# Substitutions in an antibody Fv against a DUF2384 protein

The target is a DUF2384 domain-containing protein from Hyphomicrobiales.

Target sequence: MSNLARKQTADNLRGRAGILAEAEAAALSGSALRLAPSRVKAALAPHFDANEIESVVAPHRTLQRRVARGEALTEDESDRAVRLARIADHAERVFGDSDKAGRWLRKPVPALHGRTPVELLQTETGARKVEDELIRIDHGIFG

Starting Fv, numbered sequentially along each chain: VH: EVQLQQSGAELVRPGALVKLSCKASGFSLTRLYIHWVKQRPEQGLEWIGWIRPISNYTIYDPRFRGKASITADTSSNTAYLQLSSLTSEDAAVYYCATRRIGGRRGEQYWGQGTTLTVSA VL: DIQMTQSPSSLFASLGGKVTITCKASQDIFDLIAWFQHKPGKGPRLLIHYDNIRAPGIPSRFSGSGSGRDYSFSISNLEPEDIATYYCLQRFYLGTFGGGTKLEIK

The predicted pose of the binder on its target:
Amino acid sequence: MSNLARKQTADNLRGRAGILAEAEAAALSGSALRLAPSRVKAALAPHFDANEIESVVAPHRTLQRRVARGEALTEDESDRAVRLARIADHAERVFGDSDKAGRWLRKPVPALHGRTPVELLQTETGARKVEDELIRIDHGIFG
Amino acid sequence: EVQLQQSGAELVRPGALVKLSCKASGFSLTRLYIHWVKQRPEQGLEWIGWIRPISNYTIYDPRFRGKASITADTSSNTAYLQLSSLTSEDAAVYYCATRRIGGRRGEQYWGQGTTLTVSA
Amino acid sequence: DIQMTQSPSSLFASLGGKVTITCKASQDIFDLIAWFQHKPGKGPRLLIHYDNIRAPGIPSRFSGSGSGRDYSFSISNLEPEDIATYYCLQRFYLGTFGGGTKLEIK
């Protein structure tokens, strides 16, 4: 495995994959998940810009304050960050390519009534609809 | 291995109704999506729709709404395509097709086809 | 609805040669395209899906490429069993076949 491939694997474990693993562990142990804001920004940046993260996870001023004070996100904010990470991870698995997944997340999708996947991530119900569409794409033969 | 056995050739009159069958073996229908495809020699292939048999949820191409009705009977492991108000445009070979949920990407199973002839 | 424009409608080629068939979608379909072979008296056969991934058992002389709205399918080292009609299908939303390409080999 090349040095670049090892670095990319390690970055994945610290980034989005690490957040998802930590969330699973917290859920199974019944403990609260409280993620560092800088960790969330770095992990989500490949697929979400700052405005998208702030619209779902926490407002700009709140994130800035938590970074400046070294404070973790609340449990609810951390759950919303996990929602974004989960959808990005799922889309990458379905399309097999990070750029394709990113473009799909911003495309108006007819099966989602013309909404974009990113728009629907504002709510857990919307995220479930996005996951349903990814499952259809992954498992279908035809339309 | 999934095998799909389709019903035999049909000769019907214009205006009539026909119901074609597609029996699965080797796998439960509840773990499949069943698609139907229409083939005419000069007009090519057309996807009609699919059914998820466990929920009876169906999706149709708009051109077949009102013409086709896809159903399934999980107890007999059989899917059906009903075509109503038949015309010469409905004369075709009809195929069912599926893939196992959780199977290899790109795997496919096809029925042998059912020829429908519509005579005046 | 998504339209698929397939070209050409027919082809003649020599054994051992190469042919290329194209499909243009009316909108971005995110590589959700498949290519099928259809021979008289038989059901269609999936060759390529997700733009460029061969189905199980399909020889490497069949290939696909493309992105966005523009997709290509090629057969190299043509053999007599390749005489068939070929179809693209988009599956981004519902399913739409292209018009087909009838391949003859001399």

All structures and binding outcomes here are computer predictions, not measurements.

## Heavy-chain A97F with light-chain F30I and Y93R

This mutant is predicted to be a poorer binder than the starting design, which remains the current lead. It has no reliable modelled pose, so only the old contacts offer clues. Heavy-chain A97 in CDR-H3 touches target F142, where a ring may not fit. Light-chain F30 in CDR-L1 lies against target R103, W104 and K107, and Y93 in CDR-L3 against target P110 and A111. Any of the substitutions could be responsible.

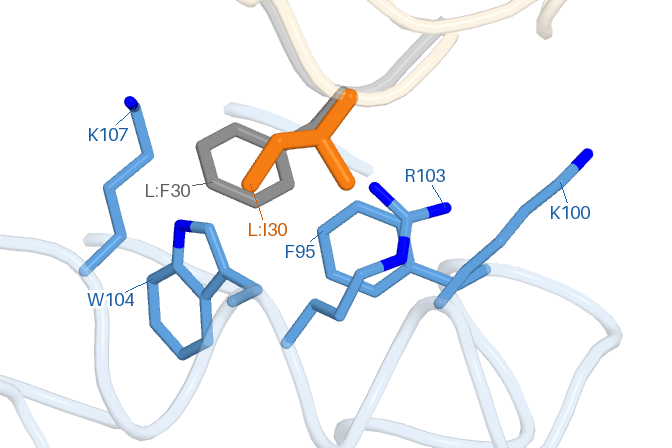
Light-chain F30I near target R103, W104 and K107, with the old side chain gray, the new one orange and target residues blue. Throughout, dashed lines are the polar contacts of just the one model drawn; the discussion ignores those that don't recur across predictions.

## Light-chain L32H and L89G

Introducing this pair decreases predicted affinity, and it is dropped. In the current lead, L32 in CDR-L1 meets target I137, and L89 in CDR-L3 meets target F142. The mutant cannot be placed with confidence, but a polar histidine and the loss of a side chain would both plausibly weaken these hydrophobic contacts.

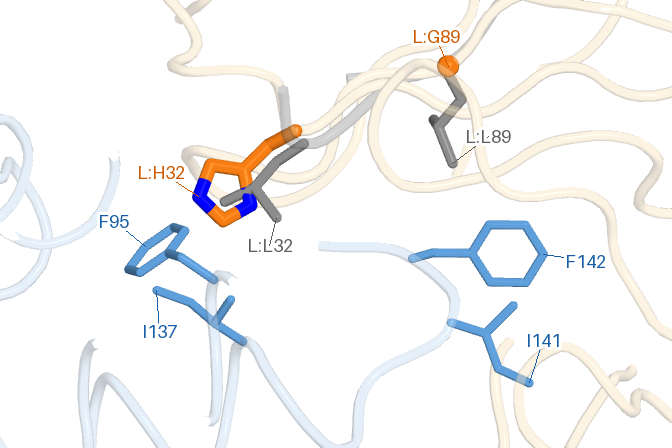
Light-chain L32H and L89G, overlaid on the earlier pose, with target F95, I137, I141 and F142.

## Heavy-chain E107M with light-chain D28Q and Y93L

Bearing these substitutions, the binder is expected to bind far less strongly, so the current lead stays. Its pose is uncertain. Neutral glutamine cannot keep the salt bridge from light-chain D28 in CDR-L1 to target R103, and light-chain 93 loses the ring beside target P110. Heavy-chain E107 in CDR-H3 has no lasting target contact to lose.

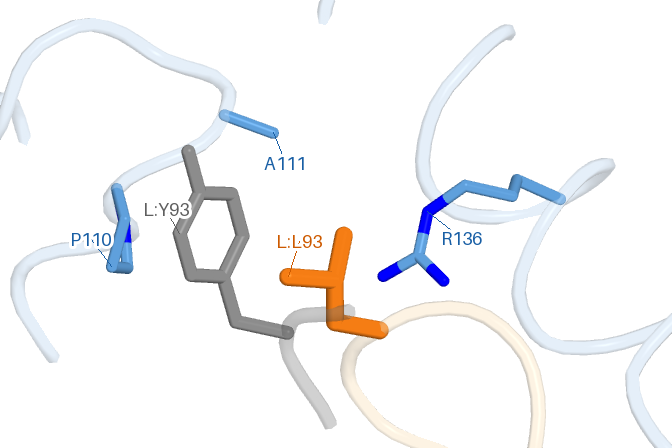
Light-chain Y93L with target P110, A111 and R136.

## Heavy-chain Y57R and light-chain F92L

At first pass, this pair seems to help predicted binding, and the mutant becomes the current lead. Light-chain L92 in CDR-L3 gives up phenylalanine's contact with target P110 but keeps its backbone hydrogen bond to target R136. Light-chain F30 gains target F95, while the backbone of light-chain R91 loses its bond to target R136. Neither residue at heavy-chain 57 in CDR-H2 holds a steady contact here. The smaller leucine may let neighboring loops settle better, but the contacts do not clearly explain the gain.

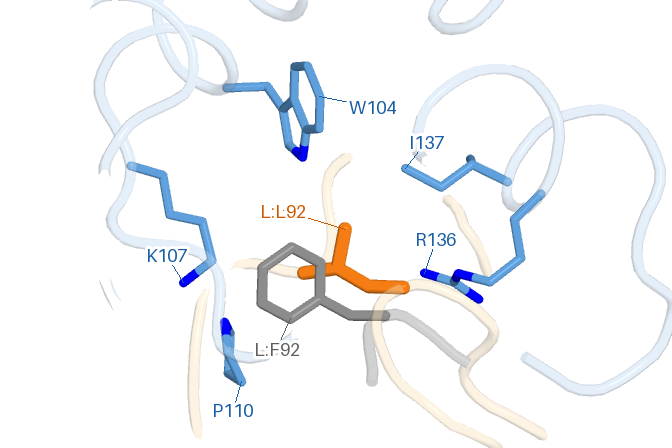
Light-chain F92L with target W104, K107, P110, R136 and I137.

## Heavy-chain G103T and light-chain L32D

In silico, these substitutions should lower affinity sharply, and neither is kept. No dependable pose emerges. Light-chain L32 now rests against target F95 and I137, where burying a charged aspartate would probably be costly. Heavy-chain G103 makes no consistent contact, although threonine could restrict the shape of CDR-H3.

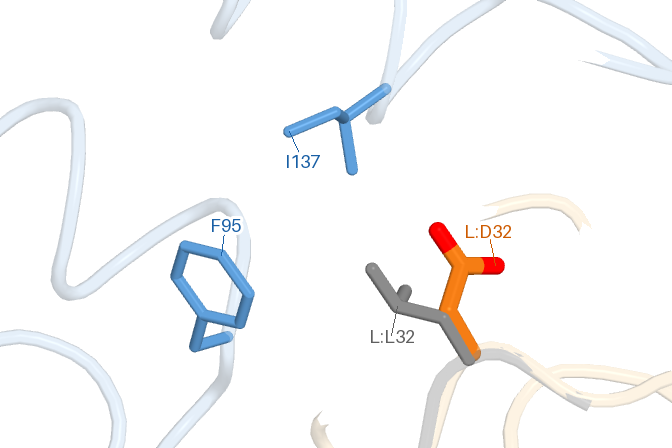
Light-chain L32D, overlaid on the earlier pose, with target F95 and I137.

## Heavy-chain Q108Y with light-chain R91F and Y93S

With these substitutions, the complex is predicted to form less readily, and the current lead is retained. Heavy-chain 108 in CDR-H3 goes from grazing the target to lying along G140, I141 and F142, with a hydrogen bond to the I141 backbone. However, light-chain F91 cannot make arginine's side-chain bonds to the backbone of target I137 and I141, though it touches I141 and its backbone bonds to R136. Light-chain S93 keeps target P110 but loses A111. The added contacts apparently fail to offset the losses.

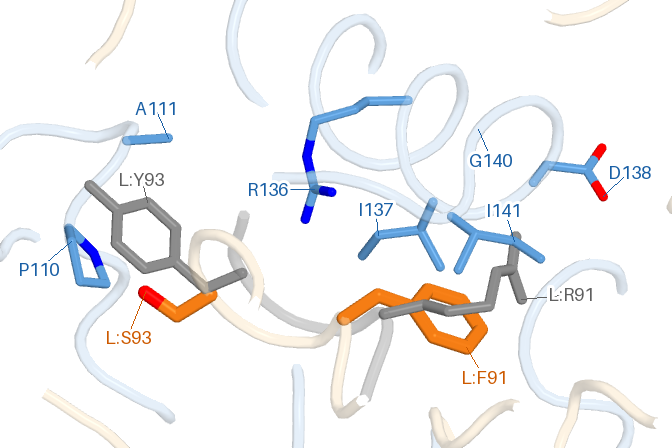
Light-chain R91F and Y93S with target P110, A111, R136, I137 and I141.

## Heavy-chain R99H with light-chain D31W and G95Y

This mutant behaves in the model as a severely compromised binder and is discarded. Its placement is unresolved. In the current lead, heavy-chain R99 in CDR-H3 bonds to the backbone of target D138, which histidine may be too short to reach. Light-chain D31 in CDR-L1 forms a salt bridge with target K100, which tryptophan cannot do. Light-chain G95 in CDR-L3 has no steady contact, and room for tyrosine there is uncertain.

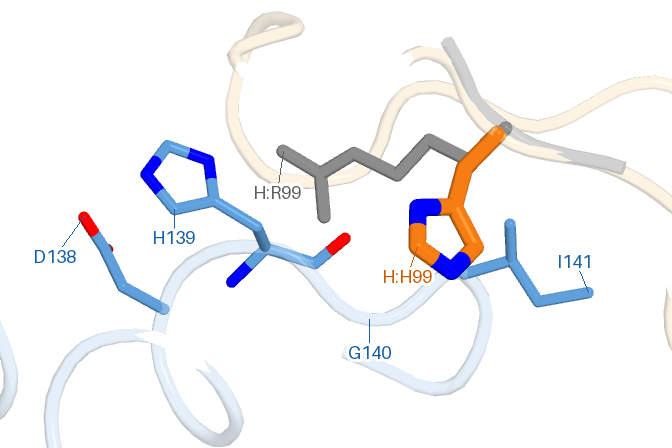
Heavy-chain R99H with target D138, H139, G140 and I141.

## Heavy-chain R105I and light-chain L32Y

Introducing this pair greatly decreases computed affinity, so the current lead stands. The binder shifts on the target. Heavy-chain 105 in CDR-H3 trades a salt bridge with target D138 and a bond to the R93 backbone for contact with V94. Light-chain Y32 leaves target F95, keeps I137 and hydrogen-bonds to E133. Light-chain D28 and F30 both lose target R103, suggesting that the bulkier tyrosine may dislodge CDR-L1.

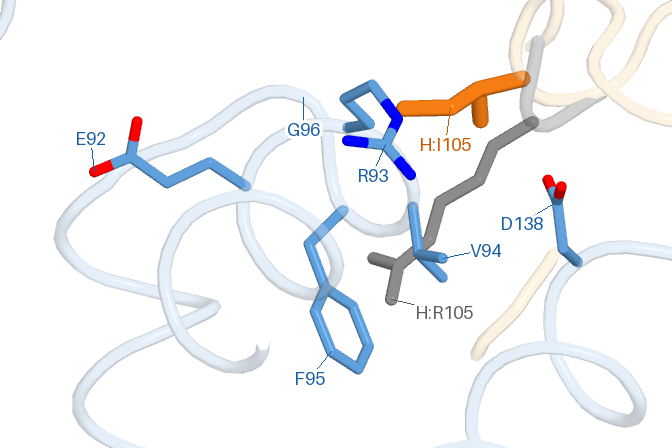
Heavy-chain R105I, with the old binder overlaid on the new pose, near target R93, V94 and D138.

## Heavy-chain G102R and light-chain R91Y

Bearing these substitutions, the binder has about the same predicted strength, and the current lead is kept. Heavy-chain 102 in CDR-H3, previously just brushing target H139, now lies against D138 and H139. Light-chain Y91 touches target I141 but loses arginine's hydrogen bonds. Heavy-chain R104 gains a bond to the target backbone, while heavy-chain R99 and R105 lose theirs. Gains and losses may simply cancel.

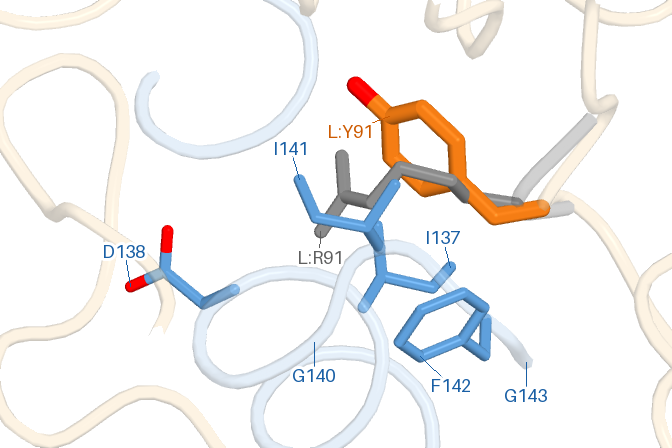
Light-chain R91Y with target residues I137 through G143.

## Heavy-chain R99Y and E107L

On a quick look, this pair seems to hurt predicted binding, and it is set aside. Y99 rests against target H139 without arginine's bond to the D138 backbone, and position 107 still makes no steady contact. The binder moves, separating light-chain F36 from target F142 and light-chain Y93 from target A111. As with histidine, a ring at heavy-chain 99 may be a poor replacement for a long, flexible hydrogen-bond donor.

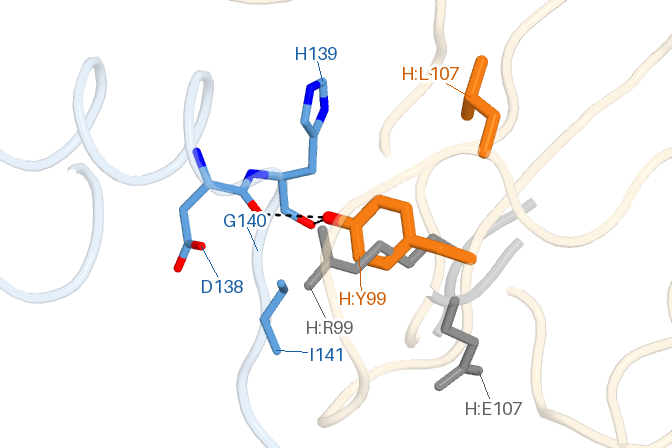
Heavy-chain R99Y and E107L, with the old binder overlaid on the new pose, near target D138 through I141.

## Light-chain F30L and R91K

In silico, this pair should lower affinity, and the mutant is not adopted. F30 spans target F95, R103, W104 and K107, whereas leucine reaches only K107. K91 keeps the bond to the target I137 backbone, loses the one to I141 and adds a bond from its own backbone to target R136. The shrunken contact at position 30 is a likely cause, since a broad ring suits both aromatic neighbors and long basic side chains.

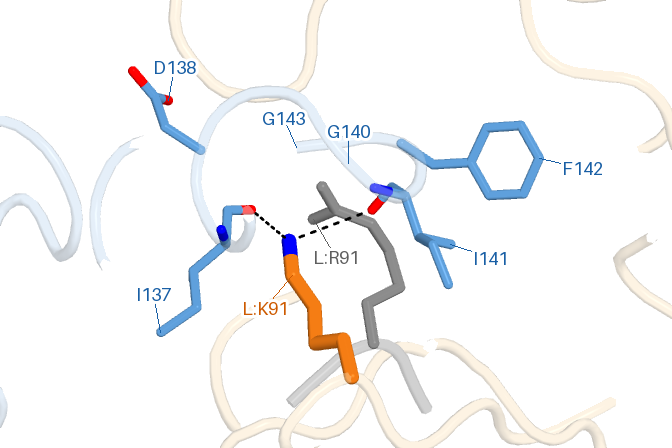
Light-chain R91K with target residues I137 through G143.

## Light-chain R91K and G95E

With this pair, the complex is predicted to form far more readily, and the mutant becomes the current lead. K91 now touches target I137 and F142 and bonds to the backbone of both. E95 reaches target G140 and I141, which glycine did not steadily contact, and bonds to the I141 backbone. Heavy-chain R99 gains target G140 and F142, while light-chain F36 loses F142 and heavy-chain R105 loses R93.

The target's C-terminal tail appears to be reseated. Because R91K also occurs in the preceding mutant, the difference between the two lies in adding E95, keeping F30, or both.

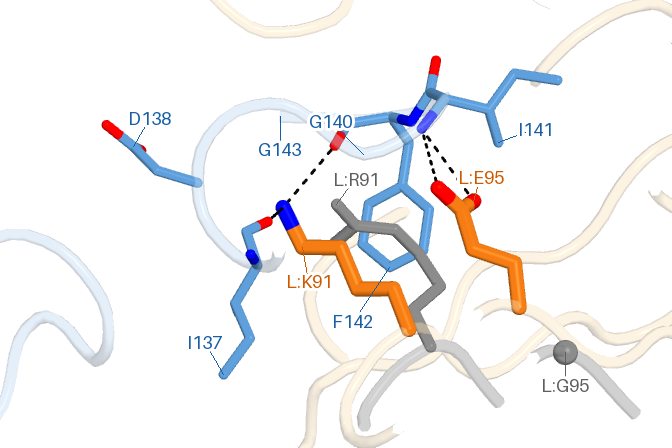
Light-chain R91K and G95E with target residues I137 through G143.

## Light-chain I33L and L92F

This mutant is modelled as a weaker binder, leaving the current lead in place. Position 33 in CDR-L1 only skims target F142 with either side chain. Restoring F92 exchanges contact with target F95 for W104 and keeps the backbone bond to R136, while light-chain F30 loses target K100. This fits a preference for leucine at 92, although I33L could contribute.

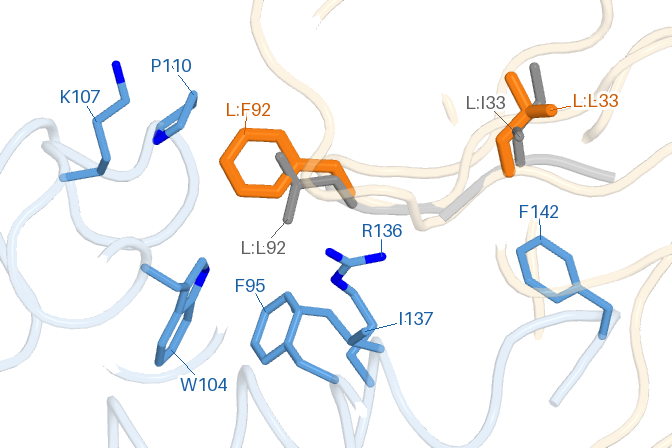
Light-chain L92F and I33L with target F95, W104, R136 and F142.

## Light-chain K91Q, L92F and E95G

Introducing these substitutions causes a large drop in predicted affinity, and they are rejected. Q91 engages target I141 instead of I137 and F142. F92 leaves target F95 for K107 and P110. G95 loses glutamate's hydrogen bond and scarcely reaches target I141, and heavy-chain R99 loses its bond to target G140. The network around the tail seems to unravel, with no single substitution isolated as the cause.

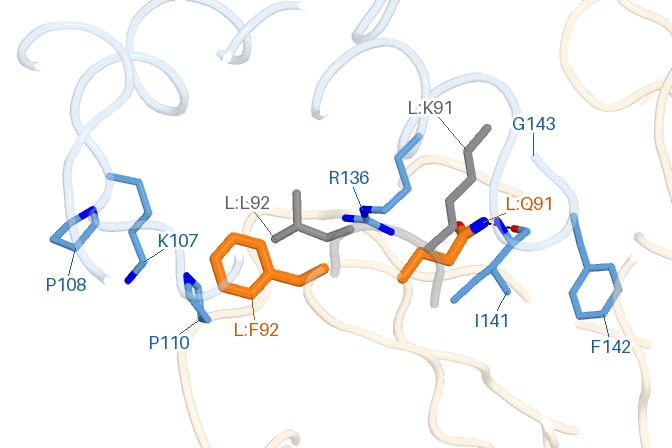
Light-chain K91Q and L92F with target K107, P110, R136, I141 and F142.

## Heavy-chain R105S with light-chain Y93E and L94G

Bearing these substitutions, the binder is expected to bind more strongly and becomes the current lead. Light-chain E93 keeps contact with target P110 and adds a salt bridge to K107, a plausible source of the gain. Light-chain G94 in CDR-L3 loses the backbone bond that L94 made to target R136. Heavy-chain R105 by now contacts only target G143, so serine probably sacrifices little, and light-chain H49 picks up that contact.

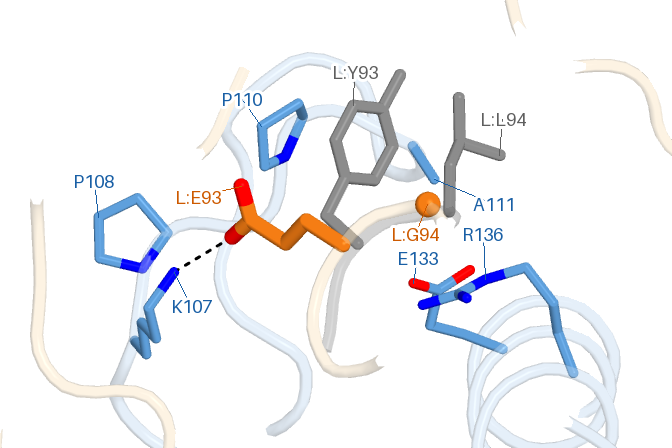
Light-chain Y93E and L94G with target K107, P110 and R136.

## Heavy-chain Q108L with light-chain F30Y and L92Y

At first pass, this set seems to hurt predicted binding badly, and it is not carried forward. Heavy-chain L108 touches target I141 but loses glutamine's bond to its backbone. Light-chain Y30 keeps most of phenylalanine's partners but loses target K100. Light-chain Y92 leaves target F95 and hydrogen-bonds to W104, while light-chain Q27 and K91 lose bonds to target K107 and R136, respectively. Again, a ring at 92 may unsettle its neighbors.

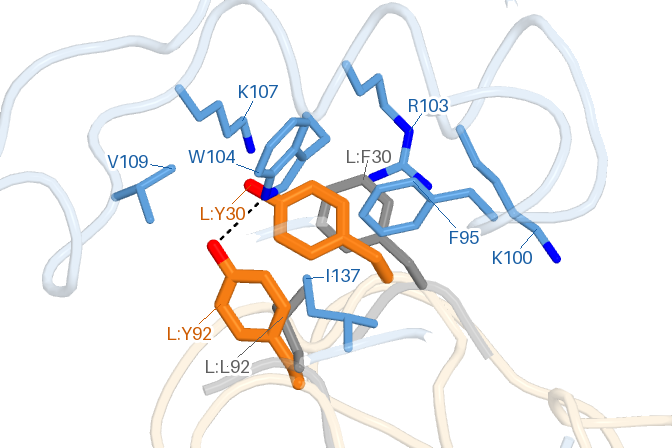
Light-chain F30Y and L92Y with target F95, K100, R103, W104 and K107.

## Light-chain I33W and E93W

In silico, this pair should lower affinity steeply, and the current lead is retained. W33 still only grazes target F142, and its bulk may strain the light chain. W93 spreads across target W104, K107, V109 and P110, but the salt bridge to K107 disappears, as does the bond from light-chain Q27. Broader contact apparently does not make up for these changes.

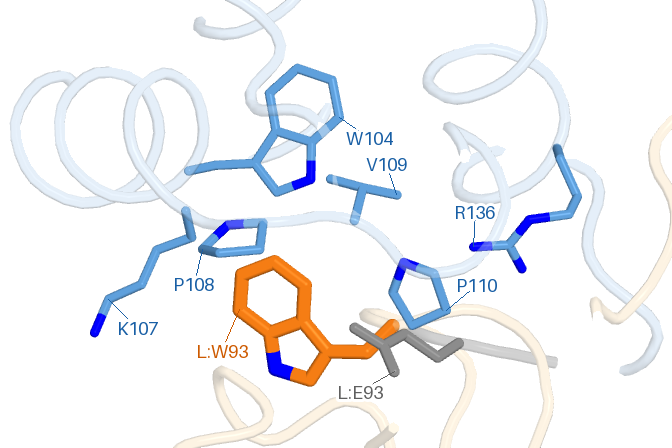
Light-chain E93W with target W104, K107, V109 and P110.

## The final lead

The best design carries heavy-chain Y57R and R105S with light-chain R91K, F92L, Y93E, L94G and G95E. It is predicted to bind far better than the start, with a confidently modelled interface in which heavy-chain R57 forms a salt bridge with target D132.

Final sequence: VH: EVQLQQSGAELVRPGALVKLSCKASGFSLTRLYIHWVKQRPEQGLEWIGWIRPISNRTIYDPRFRGKASITADTSSNTAYLQLSSLTSEDAAVYYCATRRIGGRSGEQYWGQGTTLTVSA VL: DIQMTQSPSSLFASLGGKVTITCKASQDIFDLIAWFQHKPGKGPRLLIHYDNIRAPGIPSRFSGSGSGRDYSFSISNLEPEDIATYYCLQKLEGETFGGGTKLEIK

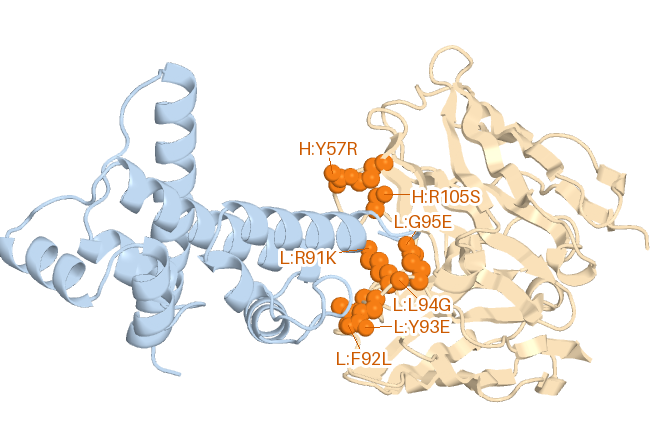
The whole final complex, with the target pale blue, the binder pale orange and side chains that differ from the start as orange spheres.

## What this target wants from a binder

The predictions favor holding the target's C-terminal segment, I137 through G143, by its backbone. Light-chain K91 and E95 and heavy-chain R99 and Q108 supply long polar side chains for this, while light-chain L89 and heavy-chain W110 give target I141 hydrophobic neighbors, with L89 also meeting F142.

On the adjoining surface, they favor phenylalanine at light-chain 30 and leucines at light-chain 32 and 92 around target F95. Acidic light-chain D28, D31 and E93 pair with target R103, K100 and K107, respectively.

The models suggest avoiding polar or bulky residues at light-chain 32, smaller aliphatic ones at light-chain 30, rings at light-chain 92 or heavy-chain 99, and loss of those acidic partners. Every substitution came with others, so these preferences are inferences from combinations.